# A nanobody against an Acidimicrobiales thioesterase

The starting design is a nanobody that sits across the strands of a thioesterase from Acidimicrobiales and reaches a loop near the target's C-terminus. Every binding effect and structure described here is computed, not measured.

Target sequence: MVCFDDAIESWMDFIGLGRPHREVHAVTTFSAQNHVTYVREVQEGANLKVTTQLLGFDWKRVHAIQVMWNVDENFIAATCEVMSLHVSEETRRVSEMDESAYSRLTEIWASHKELEVPDQVGQTMSVPGWPPSSP

Starting nanobody: QVQLQESGGGLVQPGGSLRLSCAASGSISGYHIVGWYRQAPGKQREQVATIYVGGGPNYADSVKGRFTISRDNAKNTVYLQMNSLKPEDTAVYYCNAVKYGADFRQTDSWGQGTQVTVSS

This is the structural model for those sequences.
Amino acid sequence: MVCFDDAIESWMDFIGLGRPHREVHAVTTFSAQNHVTYVREVQEGANLKVTTQLLGFDWKRVHAIQVMWNVDENFIAATCEVMSLHVSEETRRVSEMDESAYSRLTEIWASHKELEVPDQVGQTMSVPGWPPSSP
Amino acid sequence: QVQLQESGGGLVQPGGSLRLSCAASGSISGYHIVGWYRQAPGKQREQVATIYVGGGPNYADSVKGRFTISRDNAKNTVYLQMNSLKPEDTAVYYCNAVKYGADFRQTDSWGQGTQVTVSS
């Protein structure tokens, strides 16, 4: 989904792990896990915004949930729970982010820790009642 | 579902300021949207300012630069600072909180409203 791709890049820019930083420091970030839920179809031309709530972080990873809103009608169009890993391109292994990115995440956490974790976080996929009971 | 109570409305001259408060009966930290709406006589209720969880404030074009929304989760209170008030800001102002469950069903809470009148 193009809107979530743009939103994750904006989120990375905001925390100091955007493309300019990644190119200078020979690092990359990638989504190790994504859970996307498409909730409601939106009309062409709808005003959409994506919000990001920080759920947790350490020196190597960032856990967040993004929510796509139709702001004209105030409904959730989609959600994306994401686990992002910080990776060194030099070693091709998970690596620690720098102090500036970690400090910015700490600042964001100071405000986001007051928020409850949304019910949409941690959802699993299943078929209700599966597996069928054996006779 | 929280109960919401607005305060801070009143009569003010053009160019003046008011600060609206919305006290919640319980935690608002789990609500996806908190904010202020207004309704003038004979008009539809319109969004004034909202805070989406995990995001910054969103403002109606008519109030940008003059109004500031904020929230204090420790006090379960939402504020609307209204500066440079104009006669067209005259309305009943309503506090609103919206929560979505895991099934995406919406639960709304609305306050009773507080009157703001801007006149000479």

Numbering runs sequentially along each chain, without antibody conventions. In the binder's CDR2, Y52 rests on target T51, V53 rests on target L115, and G54 forms a backbone-to-backbone hydrogen bond with target T52. In CDR3, Y100 lies against target W69, and F104 against target I76, T79 and Q120. Each mutant is made from the best design so far, called the baseline, and compared with it. Edits always refer to the binder.

## The CDR loops around target W69 and L115

The first mutant, G101P, replaces a CDR3 glycine with no consistent target contact. Relative to the baseline, it lowers predicted affinity. No reliable pose emerges, but proline restricts the backbone and may deny the loop a shape it needs.

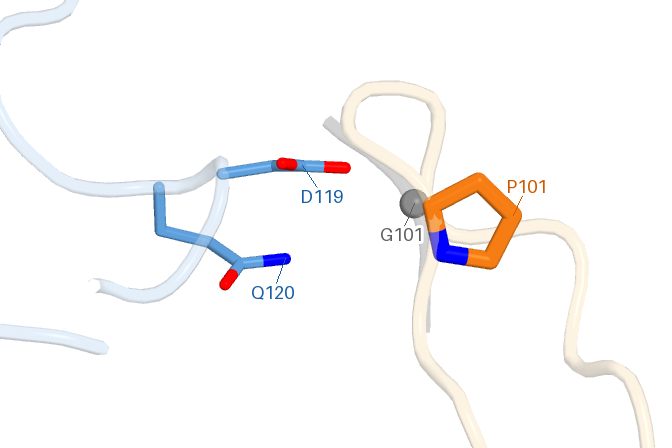
G101P overlaid on the earlier design's pose near target D119 and Q120, with the old side chain gray, the new one orange and target residues blue. Here and below, any dashes link polar atoms that lie close in one sampled model; the discussion ignores those that don't recur across predictions.

I33Q changes a CDR1 isoleucine that also lacks a persistent target contact. The edit reads as a large loss for predicted binding, and the mutant's placement is uncertain. Isoleucine may support the neighboring loops in a way that flexible, polar glutamine cannot.

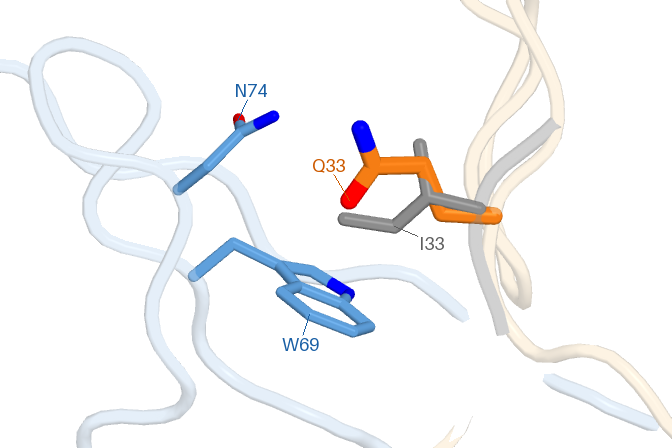
I33Q overlaid on the earlier design's pose, with target W69 and N74.

S29T/V53I/A102P alters all three CDRs. Binder S29 grazes target E114 and L115, V53 leans on L115, and A102 brushes D119 and Q120. The result is a looser predicted binder than the baseline. With no dependable pose and three simultaneous edits, the cause cannot be assigned.

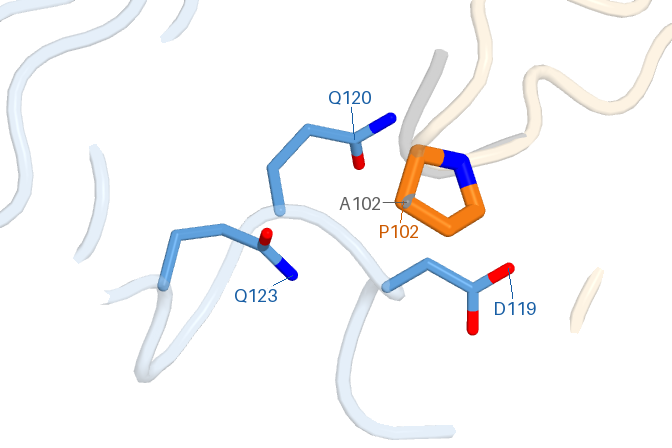
A102P overlaid on the earlier design's pose, with target D119, Q120 and Q123.

G30E puts an acid in place of a CDR1 glycine that makes no regular target contact. It sharply reduces modelled binding and leaves the pose unresolved. Lost backbone freedom could be responsible, as could repulsion from the target's nearby E116.

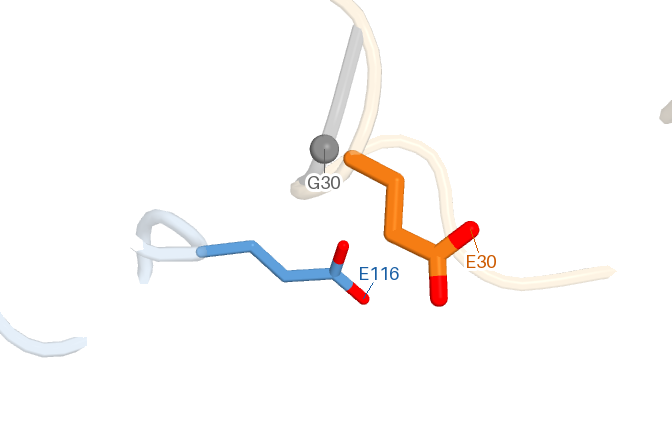
G30E overlaid on the earlier design's pose, with target E116.

V53W enlarges the CDR2 valine that rests on target L115. The predicted advantage goes to the baseline, by a wide margin. The mutant has no trustworthy pose, though an indole may simply be too large for the space valine occupies.

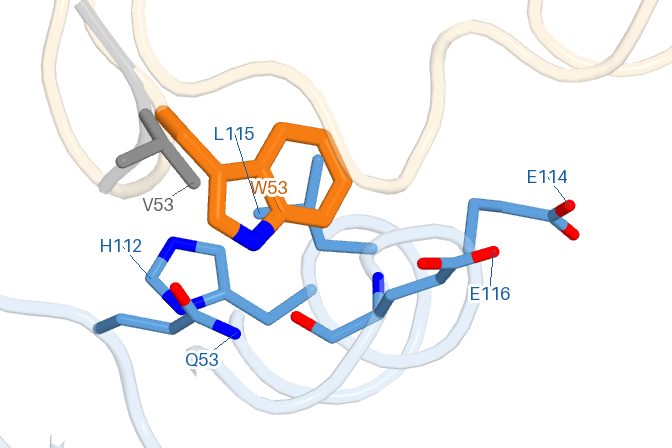
V53W overlaid on the earlier design's pose, with target Q53, H112, E114, L115 and E116.

## The edge of the interface at target E116

G101L returns to the CDR3 glycine that has no lasting contact. Predicted affinity improves over the baseline. L101 lies against target E116, probably using the nonpolar stem of the glutamate, and unlike proline it leaves the backbone fairly free. Binder N58 also gains contact with target K49 and Q106 with W69, while V53 leaves L115. G101L is carried forward into the new baseline.

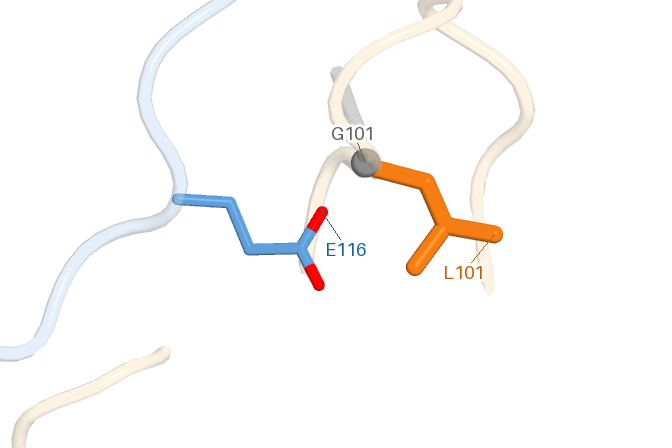
G101L beside target E116, with the old binder overlaid on the new pose.

L101E exchanges that leucine, resting on target E116, for glutamate. Against the baseline, it greatly lowers predicted affinity. No firm pose is found, but placing one carboxylate beside another is a plausible cause.

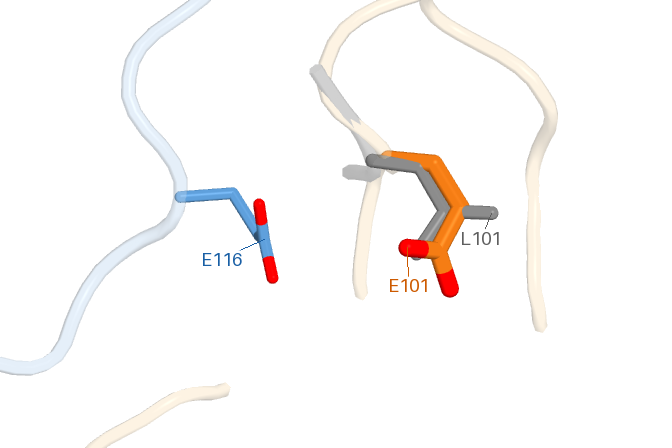
L101E with target E116.

## The surface around target T51 and W69

I33V removes one carbon from an isoleucine that, in this baseline, contacts target T51 and W69. It amounts to a heavy loss for computed binding, with no settled pose. Since glutamine also fares badly here, the position seems to need both the length and the nonpolar character of isoleucine.

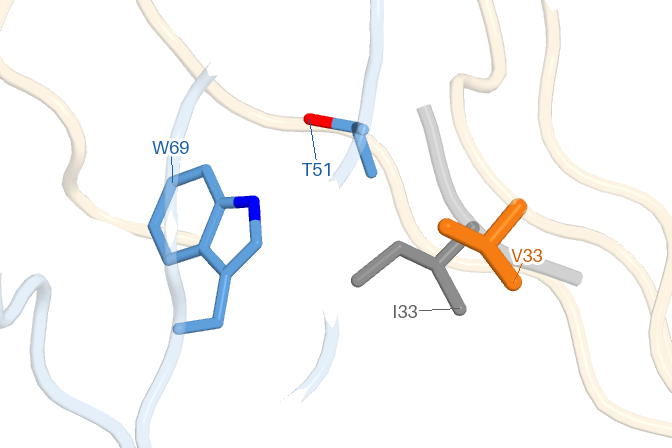
I33V with target T51 and W69.

Y31W replaces a CDR1 tyrosine that only skims target L115. The mutant is expected to bind far more loosely than the baseline. Its pose is uncertain, and so light an original contact does not explain the size of the drop.

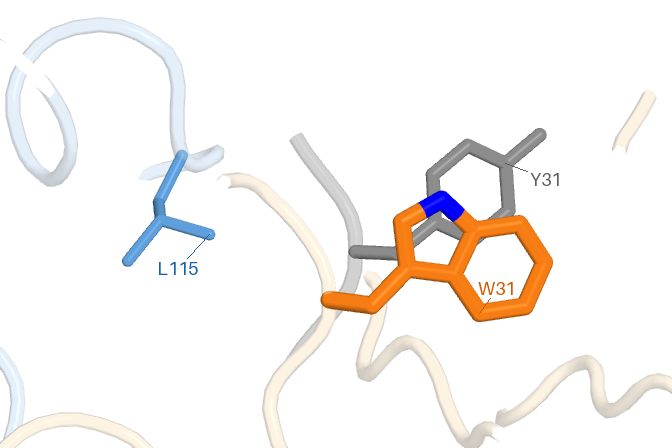
Y31W with target L115.

Y100W changes the CDR3 tyrosine that now lies on target W69 and I76. It greatly improves predicted binding. W100 keeps those partners and reaches T51 and V67, so the broader ring probably covers more of this largely nonpolar strand surface. That seems to outweigh the contacts lost by binder Y52, with target V50 and W69, and by N58, with K49. The baseline becomes G101L/Y100W.

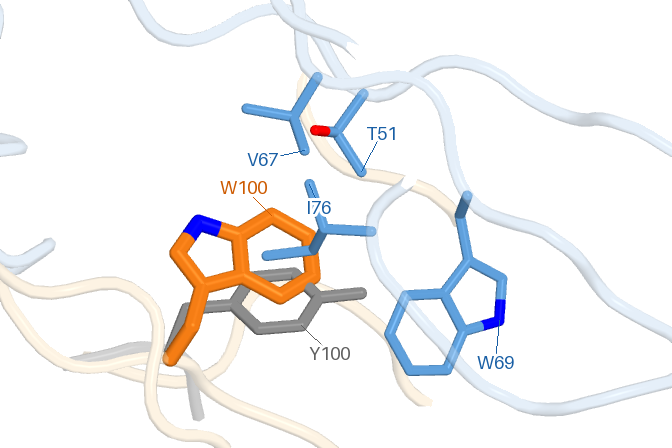
Y100W with target T51, V67, W69 and I76.

## From target E114 to the I76 patch

S29A removes the hydroxyl from a serine now resting against target E114. In predicted binding, mutant and baseline are about tied. A29 keeps the contact, suggesting that the hydroxyl contributes little. The baseline retains serine.

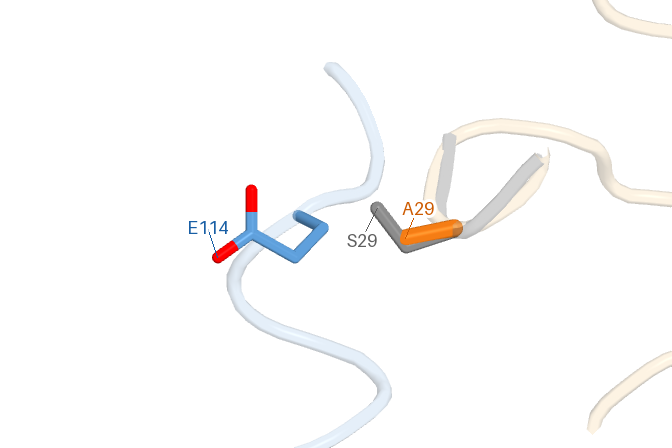
S29A with target E114.

F104W enlarges the ring that sits among target I76, T79, P118 and Q120. Predicted affinity declines steeply from the baseline. No convincing pose results, so contacts offer no explanation; the larger ring may be hard to seat with the surrounding residues as they are.

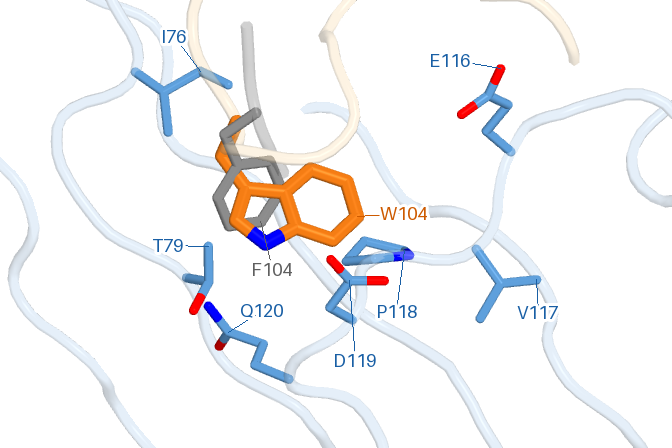
F104W overlaid on the earlier design's pose, with target I76, T79 and E116 through Q120.

I33V comes up again, now in the baseline containing W100, where I33 contacts target W69. It strongly lowers predicted affinity. V33 still touches W69, but other contacts shift. Binder V53 moves from target T51 to H112 and L115, and Y52 gains W69. Binder Q106 loses both W69 and its hydrogen bond to the target's N74 backbone. Isoleucine may therefore help position the other loops.

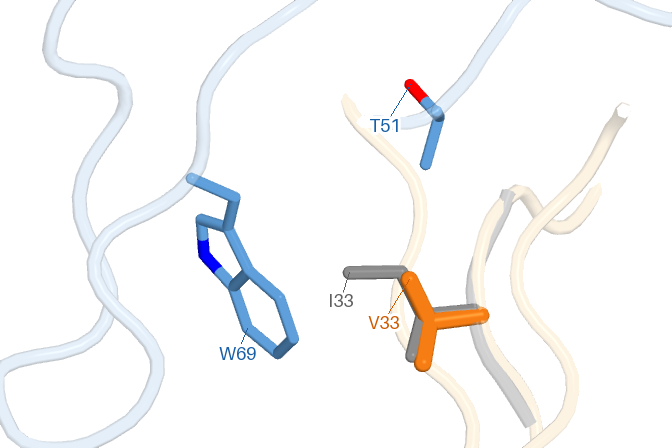
I33V with target T51 and W69.

I33V/G55T/F104W combines edits to I33, on target W69, to G55, which grazes target F14, and to F104, on target I76, T79, P118 and Q120. Together they are a major loss for modelled binding. V33 stays on W69, and T55 lightly touches F14 and V50. W104 keeps the phenylalanine's partners, adds I65 and V67, and hydrogen-bonds to Q120. However, binder V53 again trades T51 for H112 and L115, and L101 leaves E116. The repeated shift points toward I33V, although F104W is also unfavorable alone and G55T is never isolated.

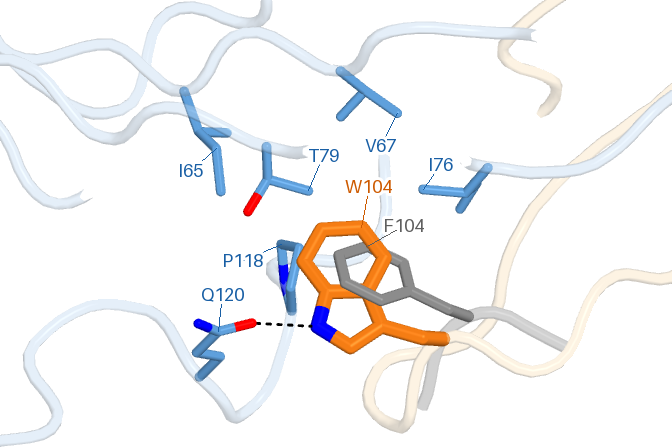
F104W within the triple mutant, with target I65, V67, I76, T79, P118 and Q120.

## Target K49 and the flanks of W69

N58D/F104W/Q106T pairs the same ring enlargement with two other edits. Binder N58 only brushes target K49, F104 occupies the I76 patch, and Q106 lies on W69 while hydrogen-bonding to the N74 backbone. The mutant is a tighter predicted binder than the baseline.

D58 forms a salt bridge with K49. W104 again extends to I65 and V67 and hydrogen-bonds to Q120. T106 gives up the bond to N74 but rests on both W69 and I76. The charge pair may help anchor the binder, and the shorter threonine may accommodate the indole. No single edit can take the credit, especially as W104 makes the same contacts in the preceding mutant. All three edits enter the baseline.

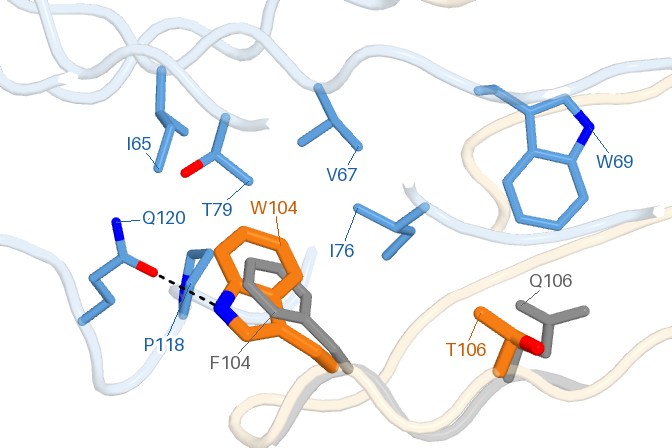
F104W and Q106T with target I65, V67, W69, I76, T79, P118 and Q120.

S29Y/V98M/D103Y installs larger side chains at S29, which contacts target E114, at V98, which contacts W69, and at D103, which skims D119. The combination markedly reduces predicted binding. Y29 merely grazes L115, M98 lies on V71 instead of W69, and Y103 gains a backbone hydrogen bond with D119.

Elsewhere, binder H32 moves from L115 to W69, Y52 exchanges K49 for V50, and I33 gains T51 as W100 loses it. The added bulk may disturb the fit, but the individual effects cannot be separated. None of these edits is kept.

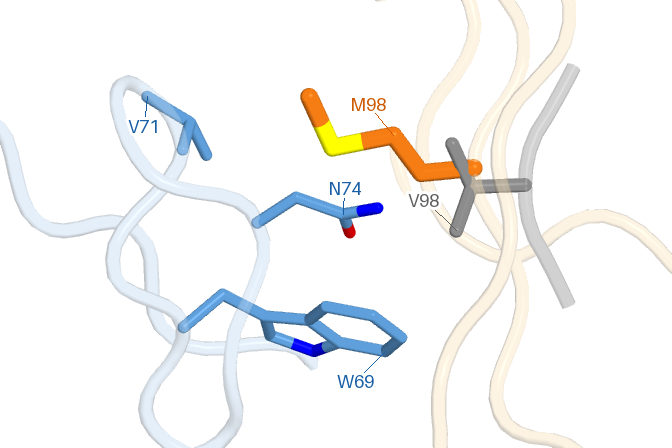
V98M with target W69, V71 and N74.

## What the target asks of a binder

The best design overall is N58D/Y100W/G101L/F104W/Q106T. Its predicted binding is far better than that of the start, and its interface is modelled with confidence.

Final nanobody: QVQLQESGGGLVQPGGSLRLSCAASGSISGYHIVGWYRQAPGKQREQVATIYVGGGPDYADSVKGRFTISRDNAKNTVYLQMNSLKPEDTAVYYCNAVKWLADWRTTDSWGQGTQVTVSS

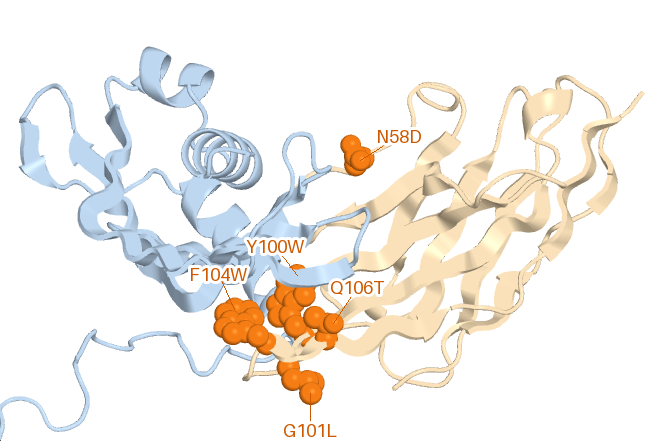
The whole final complex, with the target pale blue, the binder pale orange and side chains that differ from the start as orange spheres.

The predictions favor broad nonpolar coverage of the target's strands. Binder W100 spans target T51, V67, W69 and I76, while I33, V98 and T106 also gather around W69. Binder W104 covers the neighboring patch from I65 to Q120, but tryptophan there is favored only in the company of D58 and T106.

At the edges, the favored arrangement places an acid at binder 58 opposite target K49 and a leucine at 101 against target E116. Binder A102 forms backbone hydrogen bonds with E116 and D119, and H32 rests on L115. In CDR2, Y52 lies on target K49 and T51, and the compact V53 touches T51 while pairing its backbone with T52. Either serine or alanine serves at binder 29.

The predictions disfavor shortening I33 or making it polar, glutamate at binder 30 or 101, proline at 101, and tryptophan at 31 or 53. Larger rings appear useful where they extend over the target's nonpolar strand surface, and even there the outcome can depend on the rest of the binder.